# Mutating a nanobody against a thioredoxin family protein

The surface this nanobody covers on its target, a thioredoxin family protein from Pseudomonadota, consists of a β-strand, the loop that follows it and neighbouring helices. It mixes aromatic and aliphatic side chains with charged ones.

Target sequence: MPLKQFLSTPLLVLFLWSYAGVANAAELLVVEQPNCPYCDRFHAEIAPAYPNTVEGRRAPLRIVQLGDPIENIKPATVTPTFILVDNNQEVDRLVGYPGDDYFWFLIGEMLQKLPQ

Starting nanobody (VHH): DVQLVESGGGLVQAGGSLRVSCAASGRTFSTTIIGWFRQAPGKEREFVAAIRWSSGNTYYADSVKGRFTISRDSAKNTVYLQMNSLKPEDTAVYYCAAPPVVRAGSTYYVVDDGYWGQGTQVTVSS

Here is the predicted structure of the unmutated complex.
Amino acid sequence: MPLKQFLSTPLLVLFLWSYAGVANAAELLVVEQPNCPYCDRFHAEIAPAYPNTVEGRRAPLRIVQLGDPIENIKPATVTPTFILVDNNQEVDRLVGYPGDDYFWFLIGEMLQKLPQ
Amino acid sequence: DVQLVESGGGLVQAGGSLRVSCAASGRTFSTTIIGWFRQAPGKEREFVAAIRWSSGNTYYADSVKGRFTISRDSAKNTVYLQMNSLKPEDTAVYYCAAPPVVRAGSTYYVVDDGYWGQGTQVTVSS
């Protein structure tokens, strides 16, 4: 096989994908702890589908334990607490889980505050 | 103590239009979200549309986007759901609700169970 074809195609695609992976993605932090019934409801009702939604692709979920420090983010004191972070800065937070019906609306509203 | 009263339900032919209303009494809507939900016989209640009172921001279920419009009239303390291009599958009892969430600055707090109206029946005939 020609050396040019191998080097130009696969490496360029991988290189572009790596640049996309470094872009400033927002994150949705979930602060939780063991023995948390509303955390359990969130994980049963929302979390399985979340990565496959527009919301989940825009702000991927990251789980954080209560008490763990988060750079530039004031600590949560209630679990679950959902914190939308963009460029290492808190945009909004939701203290408590409001159930499936309102969770999507509230997260969607929070996401509308993100730039373009 | 918020009381929510729906009105405007009725029988309409497929392709037709209907507007339902949700009037609130008691405390102000000013810091809350008002939602419409519906429940068809034998099905679970599902979200239809919501509006944040203060900003007018709206959100719709995919099944109703482009056909339904939620709006508010602050002078009448009332939320409306304009339903166009109605289909038989839109047949349901429509409920308005205030969710168990309040906002302080950039923080949303889950507080109580929400407030629900008694519902208004919408029937779409084929």

All structures and binding outcomes here are computed predictions, not measurements. Residues are numbered sequentially along each chain, not by an antibody scheme. Each variant mutates the current lead, the best binder so far. At first that is the starting design, which has no reliably predicted pose.

## 1. Proline 100 to threonine

Mutating proline 100 to threonine in CDR3, the binder's third variable loop, gives a variant that is inferior by the score. Neither design is placed reliably on the target, so contacts cannot explain the difference. The starting design stays.

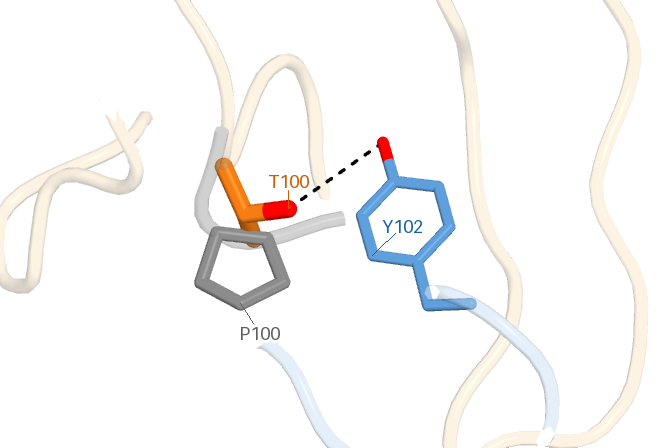
Proline 100 to threonine near target Tyr102, with the old side chain gray, the new one orange and target residues blue. The close-ups each come from a single predicted structure, whose polar contacts are dashed; the discussion ignores those that don't recur across predictions.

## 2. Tyrosine 108 to methionine

Changing tyrosine 108 to methionine in CDR3 is superior by the score, and this variant becomes the current lead. A definite pose emerges. The backbone of Met108 hydrogen-bonds to that of target Arg93 and Val95, as in a β-sheet, while its side chain rests against target Leu94, Leu106 and Met110. Flexible, nonpolar methionine probably fits this hydrophobic patch better than a rigid ring with a polar tip.

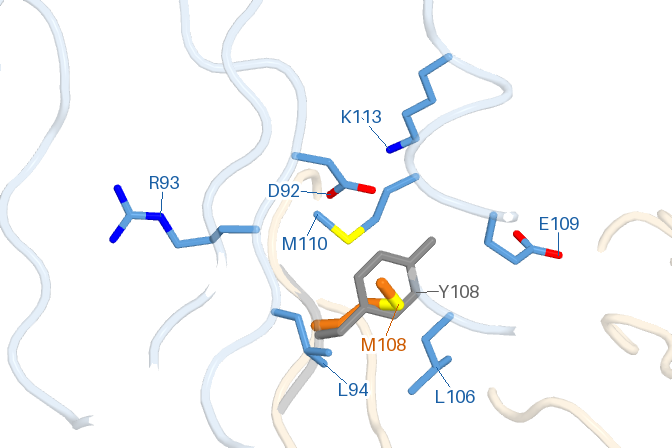
Tyrosine 108 to methionine, with target Arg93, Leu94, Leu106 and Met110.

## 3. Glycine 114 to proline

Mutating glycine 114 to proline in CDR3 leaves the score essentially unchanged, and the mutation is not kept. Glycine has no stable contact, whereas proline lies against target Tyr102. In this background, the added contact brings no evident benefit.

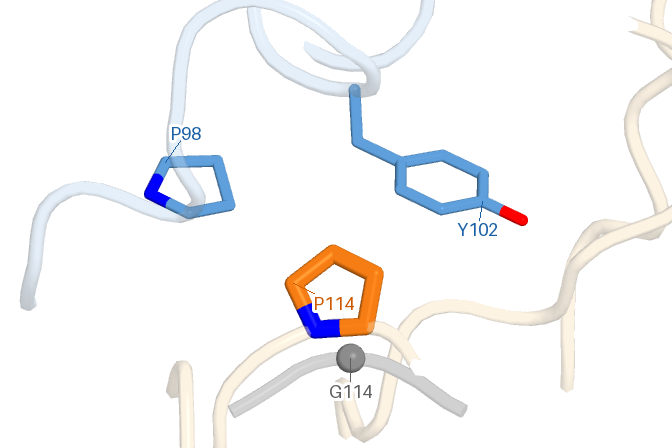
Glycine 114 to proline, with target Pro98 and Tyr102.

## 4. Isoleucine 33 to valine

In CDR1, isoleucine 33 to valine is inferior by the score. Ile33 sits against target Phe105, and with valine the binder has no dependable pose. The extra carbon may be needed to reach the ring, and isoleucine stays.

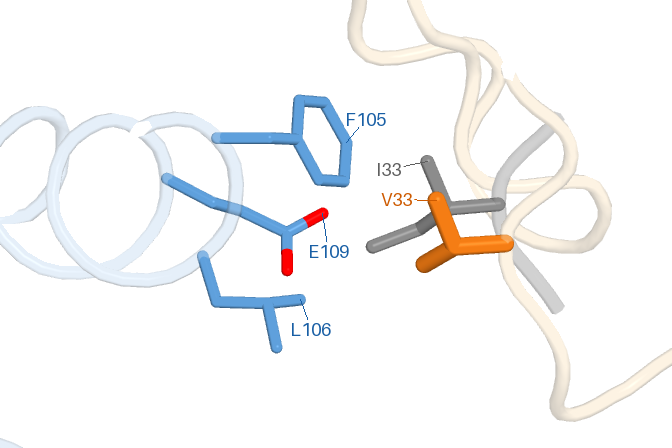
Isoleucine 33 to valine, with target Phe105, Leu106 and Glu109.

## 5. Valine 101 to phenylalanine

The CDR3 mutation valine 101 to phenylalanine is far inferior by the score and is dropped. Val101 touches target Leu106, while the variant cannot be placed with confidence. A bulky ring plausibly crowds the interface or distorts the loop.

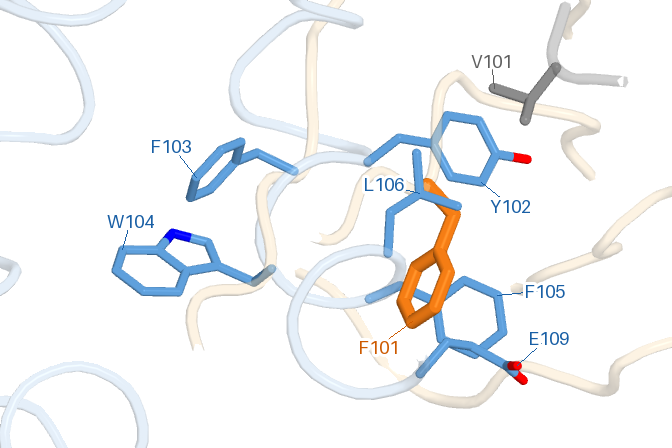
Valine 101 to phenylalanine, overlaid on the earlier design's pose, with target Tyr102, Phe105 and Leu106.

## 6. Tyrosine 59 to alanine, proline 99 to leucine

Together, tyrosine 59 to alanine in CDR2 and proline 99 to leucine in CDR3 are superior by the score, and both enter the current lead. Position 59 shifts its contact from target Gly108 to Phe105, while position 99 stays against target Tyr102.

Binder Ile33 now also meets that tyrosine, binder Gly35 makes a backbone hydrogen bond to it, and binder Arg52 reaches target Phe105. Binder Phe47 and Val110 lose touch with target Phe105 and Tyr97, respectively. The binder seems to resettle around the helix, though neither mutation can be credited alone.

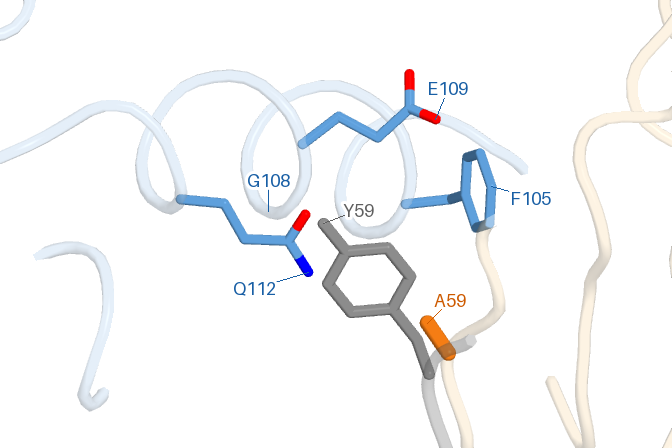
Tyrosine 59 to alanine, with target Phe105, Gly108 and Glu109.

## 7. Leucine 99 to asparagine

By the score, leucine 99 to asparagine is far inferior, so leucine remains. Both side chains touch target Tyr102, but binder Asn57 loses its hydrogen bond to target Glu109. The two residues are similar in size, which suggests that the cost lies in burying a polar amide.

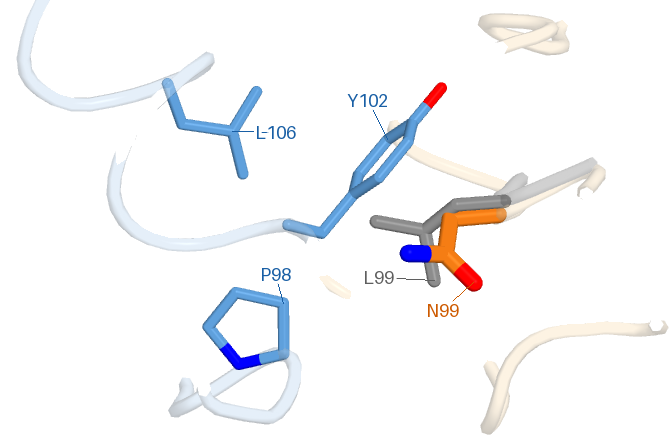
Leucine 99 to asparagine, with target Pro98, Tyr102 and Leu106.

## 8. Threonine 107 to tyrosine

Changing threonine 107 to tyrosine in CDR3 is inferior by the score and is set aside. Tyrosine keeps the contact with target Arg93 and adds target Glu90, but binder Ser106 loses its backbone hydrogen bond to that arginine. The extra contact may come at the expense of strand pairing.

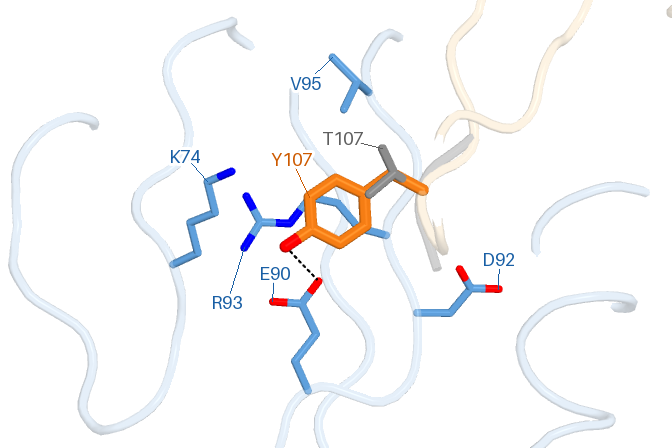
Threonine 107 to tyrosine, with target Glu90, Arg93 and Val95.

## 9. Methionine 108 to tyrosine

Reverting methionine 108 to tyrosine is far inferior by the score, and methionine is retained. Tyrosine preserves the backbone pairing, touches target Asp92 and Leu94, and hydrogen-bonds to target Lys113, but gives up target Leu106 and Met110.

Salt bridges from binder Arg45 to target Asp101 and from binder Arg103 to target Asp92 also vanish, as does the contact of binder Val101 with target Leu106. A new hydrogen bond apparently cannot replace a well-filled hydrophobic patch.

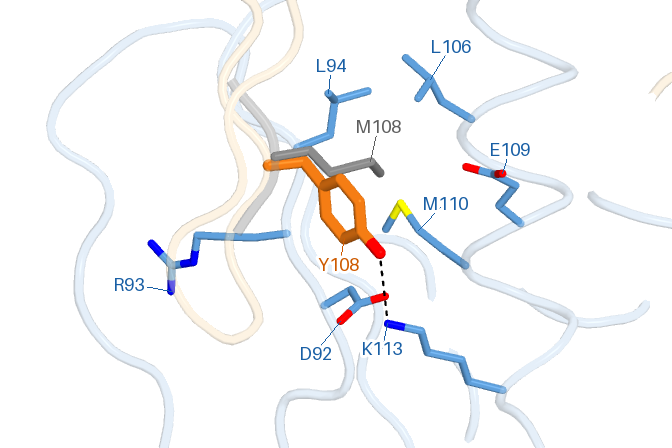
Methionine 108 to tyrosine, with target Asp92, Leu94, Leu106, Met110 and Lys113.

## 10. Glycine 114 to proline

Made on the current lead, glycine 114 to proline is far superior by the score and is carried forward. Proline again meets target Tyr102 where glycine has no lasting contact. Binder Asp113 gains a hydrogen bond to target Tyr38, while binder Val101 leaves target Leu106.

This mutation is neutral in variant 3, so its value appears to depend on Ala59, Leu99 or both. Replacing a flexible glycine may steady the loop once those residues are present.

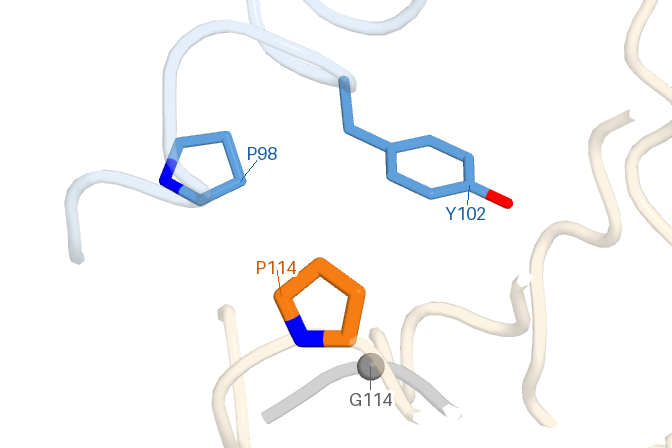
Glycine 114 to proline, beside target Pro98 and Tyr102.

## 11. Leucine 99 to proline, methionine 108 to tyrosine

The double reversion of leucine 99 to proline and methionine 108 to tyrosine is far inferior by the score and is discarded. In the current lead, Leu99 nestles against target Pro98, Tyr102 and Leu106, and Met108 engages both strand and helix. Without them no reliable pose remains, consistent with an anchoring role, although their separate shares are unresolved here.

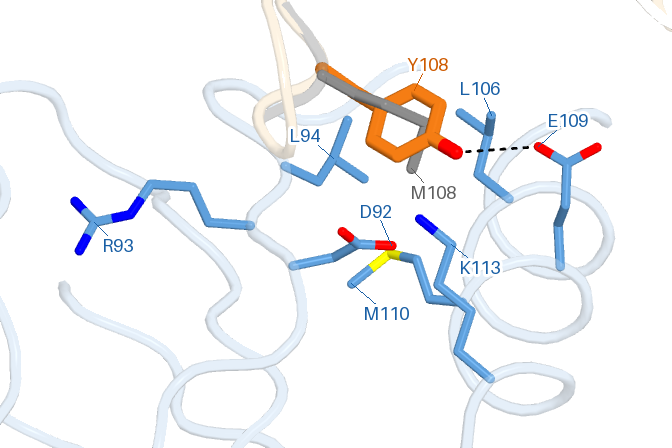
Methionine 108 to tyrosine, with target Arg93, Leu94, Leu106 and Met110.

## 12. Serine 106 to asparagine

In CDR3, serine 106 to asparagine is comparable by the score, so serine stays. Both residues make the same backbone hydrogen bond with target Arg93, an interaction that needs no particular side chain.

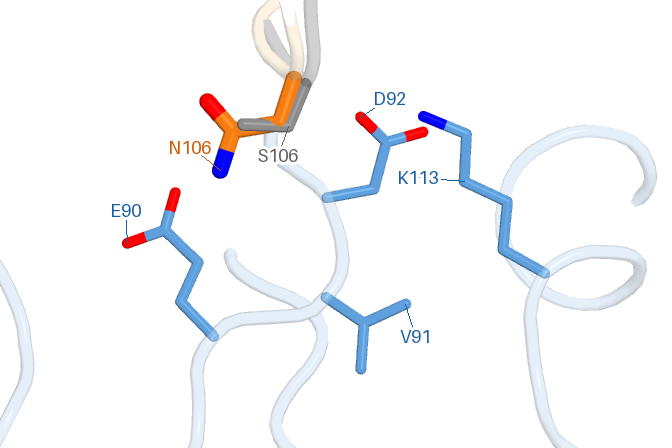
Serine 106 to asparagine, with target Glu90, Val91, Asp92 and Lys113.

## 13. Arginine 103 to lysine, threonine 107 to histidine

Combining arginine 103 to lysine with threonine 107 to histidine, both in CDR3, is far inferior by the score. Neither is kept. Histidine touches target Arg93 as threonine does. Lysine loses arginine's salt bridge with target Asp92 yet stays near the positive target Lys113. Uncompensated repulsion is a plausible cause, but histidine may contribute too.

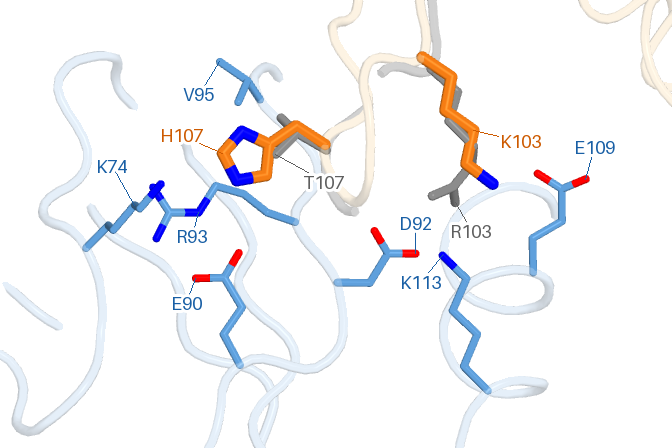
Arginine 103 to lysine and threonine 107 to histidine, with target Asp92, Arg93 and Lys113.

## 14. Serine 106 to histidine

Serine 106 to histidine scores about level with the current lead and is not adopted. The backbone bond to target Arg93 persists even with a ring attached, suggesting that this position has room to spare.

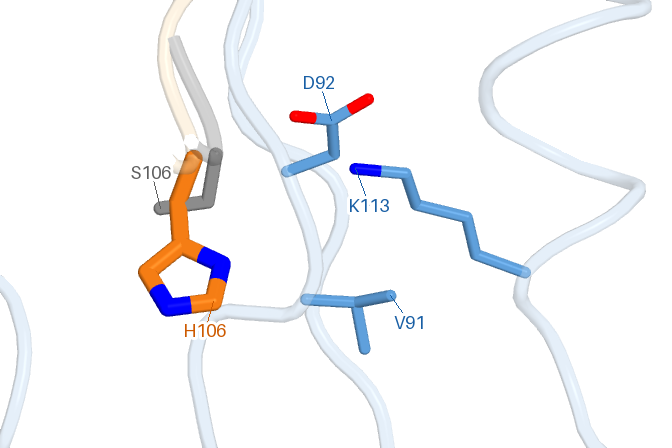
Serine 106 to histidine, with target Val91, Asp92 and Lys113.

## 15. Serine 106 to aspartate, proline 114 to alanine

Pairing serine 106 to aspartate with proline 114 to alanine is roughly equivalent by the score, and the current lead stands. Aspartate keeps the backbone bond to target Arg93, alanine still touches target Tyr102, and binder Val101 regains target Leu106. Unless the mutations offset each other, position 114 may need only a small nonpolar side chain.

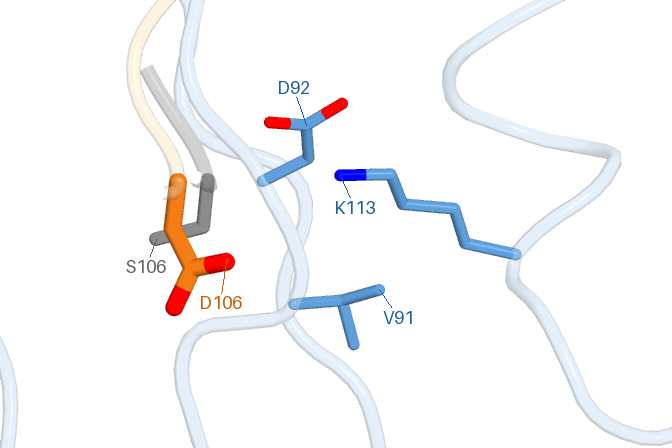
Serine 106 to aspartate, with target Val91, Asp92 and Lys113.

## 16. Asparagine 57 to proline

In CDR2, asparagine 57 to proline is inferior by the score, so asparagine stays. Its hydrogen bond to target Glu109 disappears, and proline, which cannot donate one, finds no stable contact. Binder Arg52 also comes away from target Phe105. These losses seem to outweigh new packing between binder Asp113 and target Tyr38.

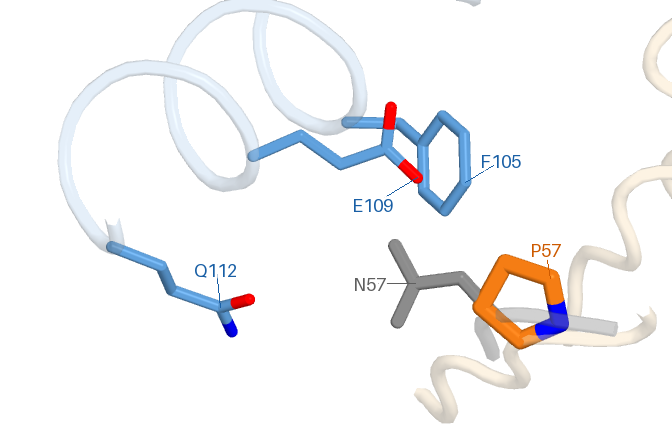
Asparagine 57 to proline, with target Phe105, Glu109 and Gln112.

## 17. Asparagine 57 to valine, serine 106 to aspartate

The variant carrying asparagine 57 to valine and serine 106 to aspartate is inferior by the score and is not kept. Valine only grazes target Phe105 and Glu109, with no hydrogen bond, and binder Arg52 again leaves that phenylalanine. Aspartate keeps its backbone bond and forms a salt bridge with target Lys113, but sits near the negative target Asp92. Variants 15 and 16 point to position 57 as the likelier cause, without isolating valine.

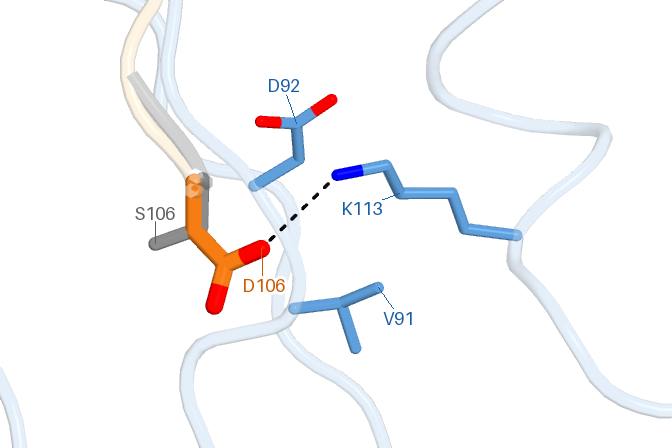
Serine 106 to aspartate, beside target Val91, Asp92 and Lys113.

## What this target wants from a binder

The best design is variant 10, far superior to the start by the score and with a confidently predicted interface. It carries tyrosine 59 to alanine, proline 99 to leucine, tyrosine 108 to methionine and glycine 114 to proline.

Final sequence: DVQLVESGGGLVQAGGSLRVSCAASGRTFSTTIIGWFRQAPGKEREFVAAIRWSSGNTAYADSVKGRFTISRDSAKNTVYLQMNSLKPEDTAVYYCAALPVVRAGSTMYVVDDPYWGQGTQVTVSS

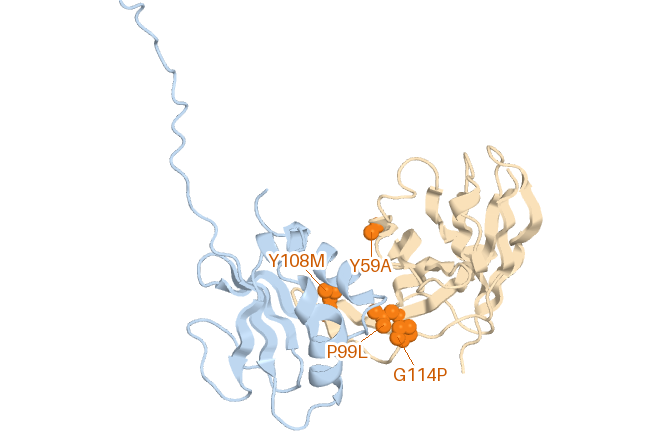
The whole final complex, with the target pale blue, the binder pale orange and side chains that differ from the start as orange spheres.

Along the target's strand, the predictions favor backbone pairing of binder residues 106, 108 and 110 with target Arg93 and Val95. Position 108 prefers flexible, nonpolar methionine, position 107 does best with compact threonine, and position 106 accepts several polar side chains.

On the helix, they favor nonpolar cover for target Tyr102, Phe105 and Leu106, supplied by binder Ile33, Phe37, Ala50, Ala59, Ala97 and Leu99, with proline or perhaps alanine at 114. Around this core, the modelled binder meets acidic residues with positive charges or hydrogen-bond donors: Arg45 with target Asp101, Arg103 with target Asp92, and Arg52 and Asn57 with target Glu109.

The predictions disfavor large aromatic residues at binder positions 101, 107 and 108, a polar amide at 99, a shorter side chain at 33, and losing the hydrogen bond at 57.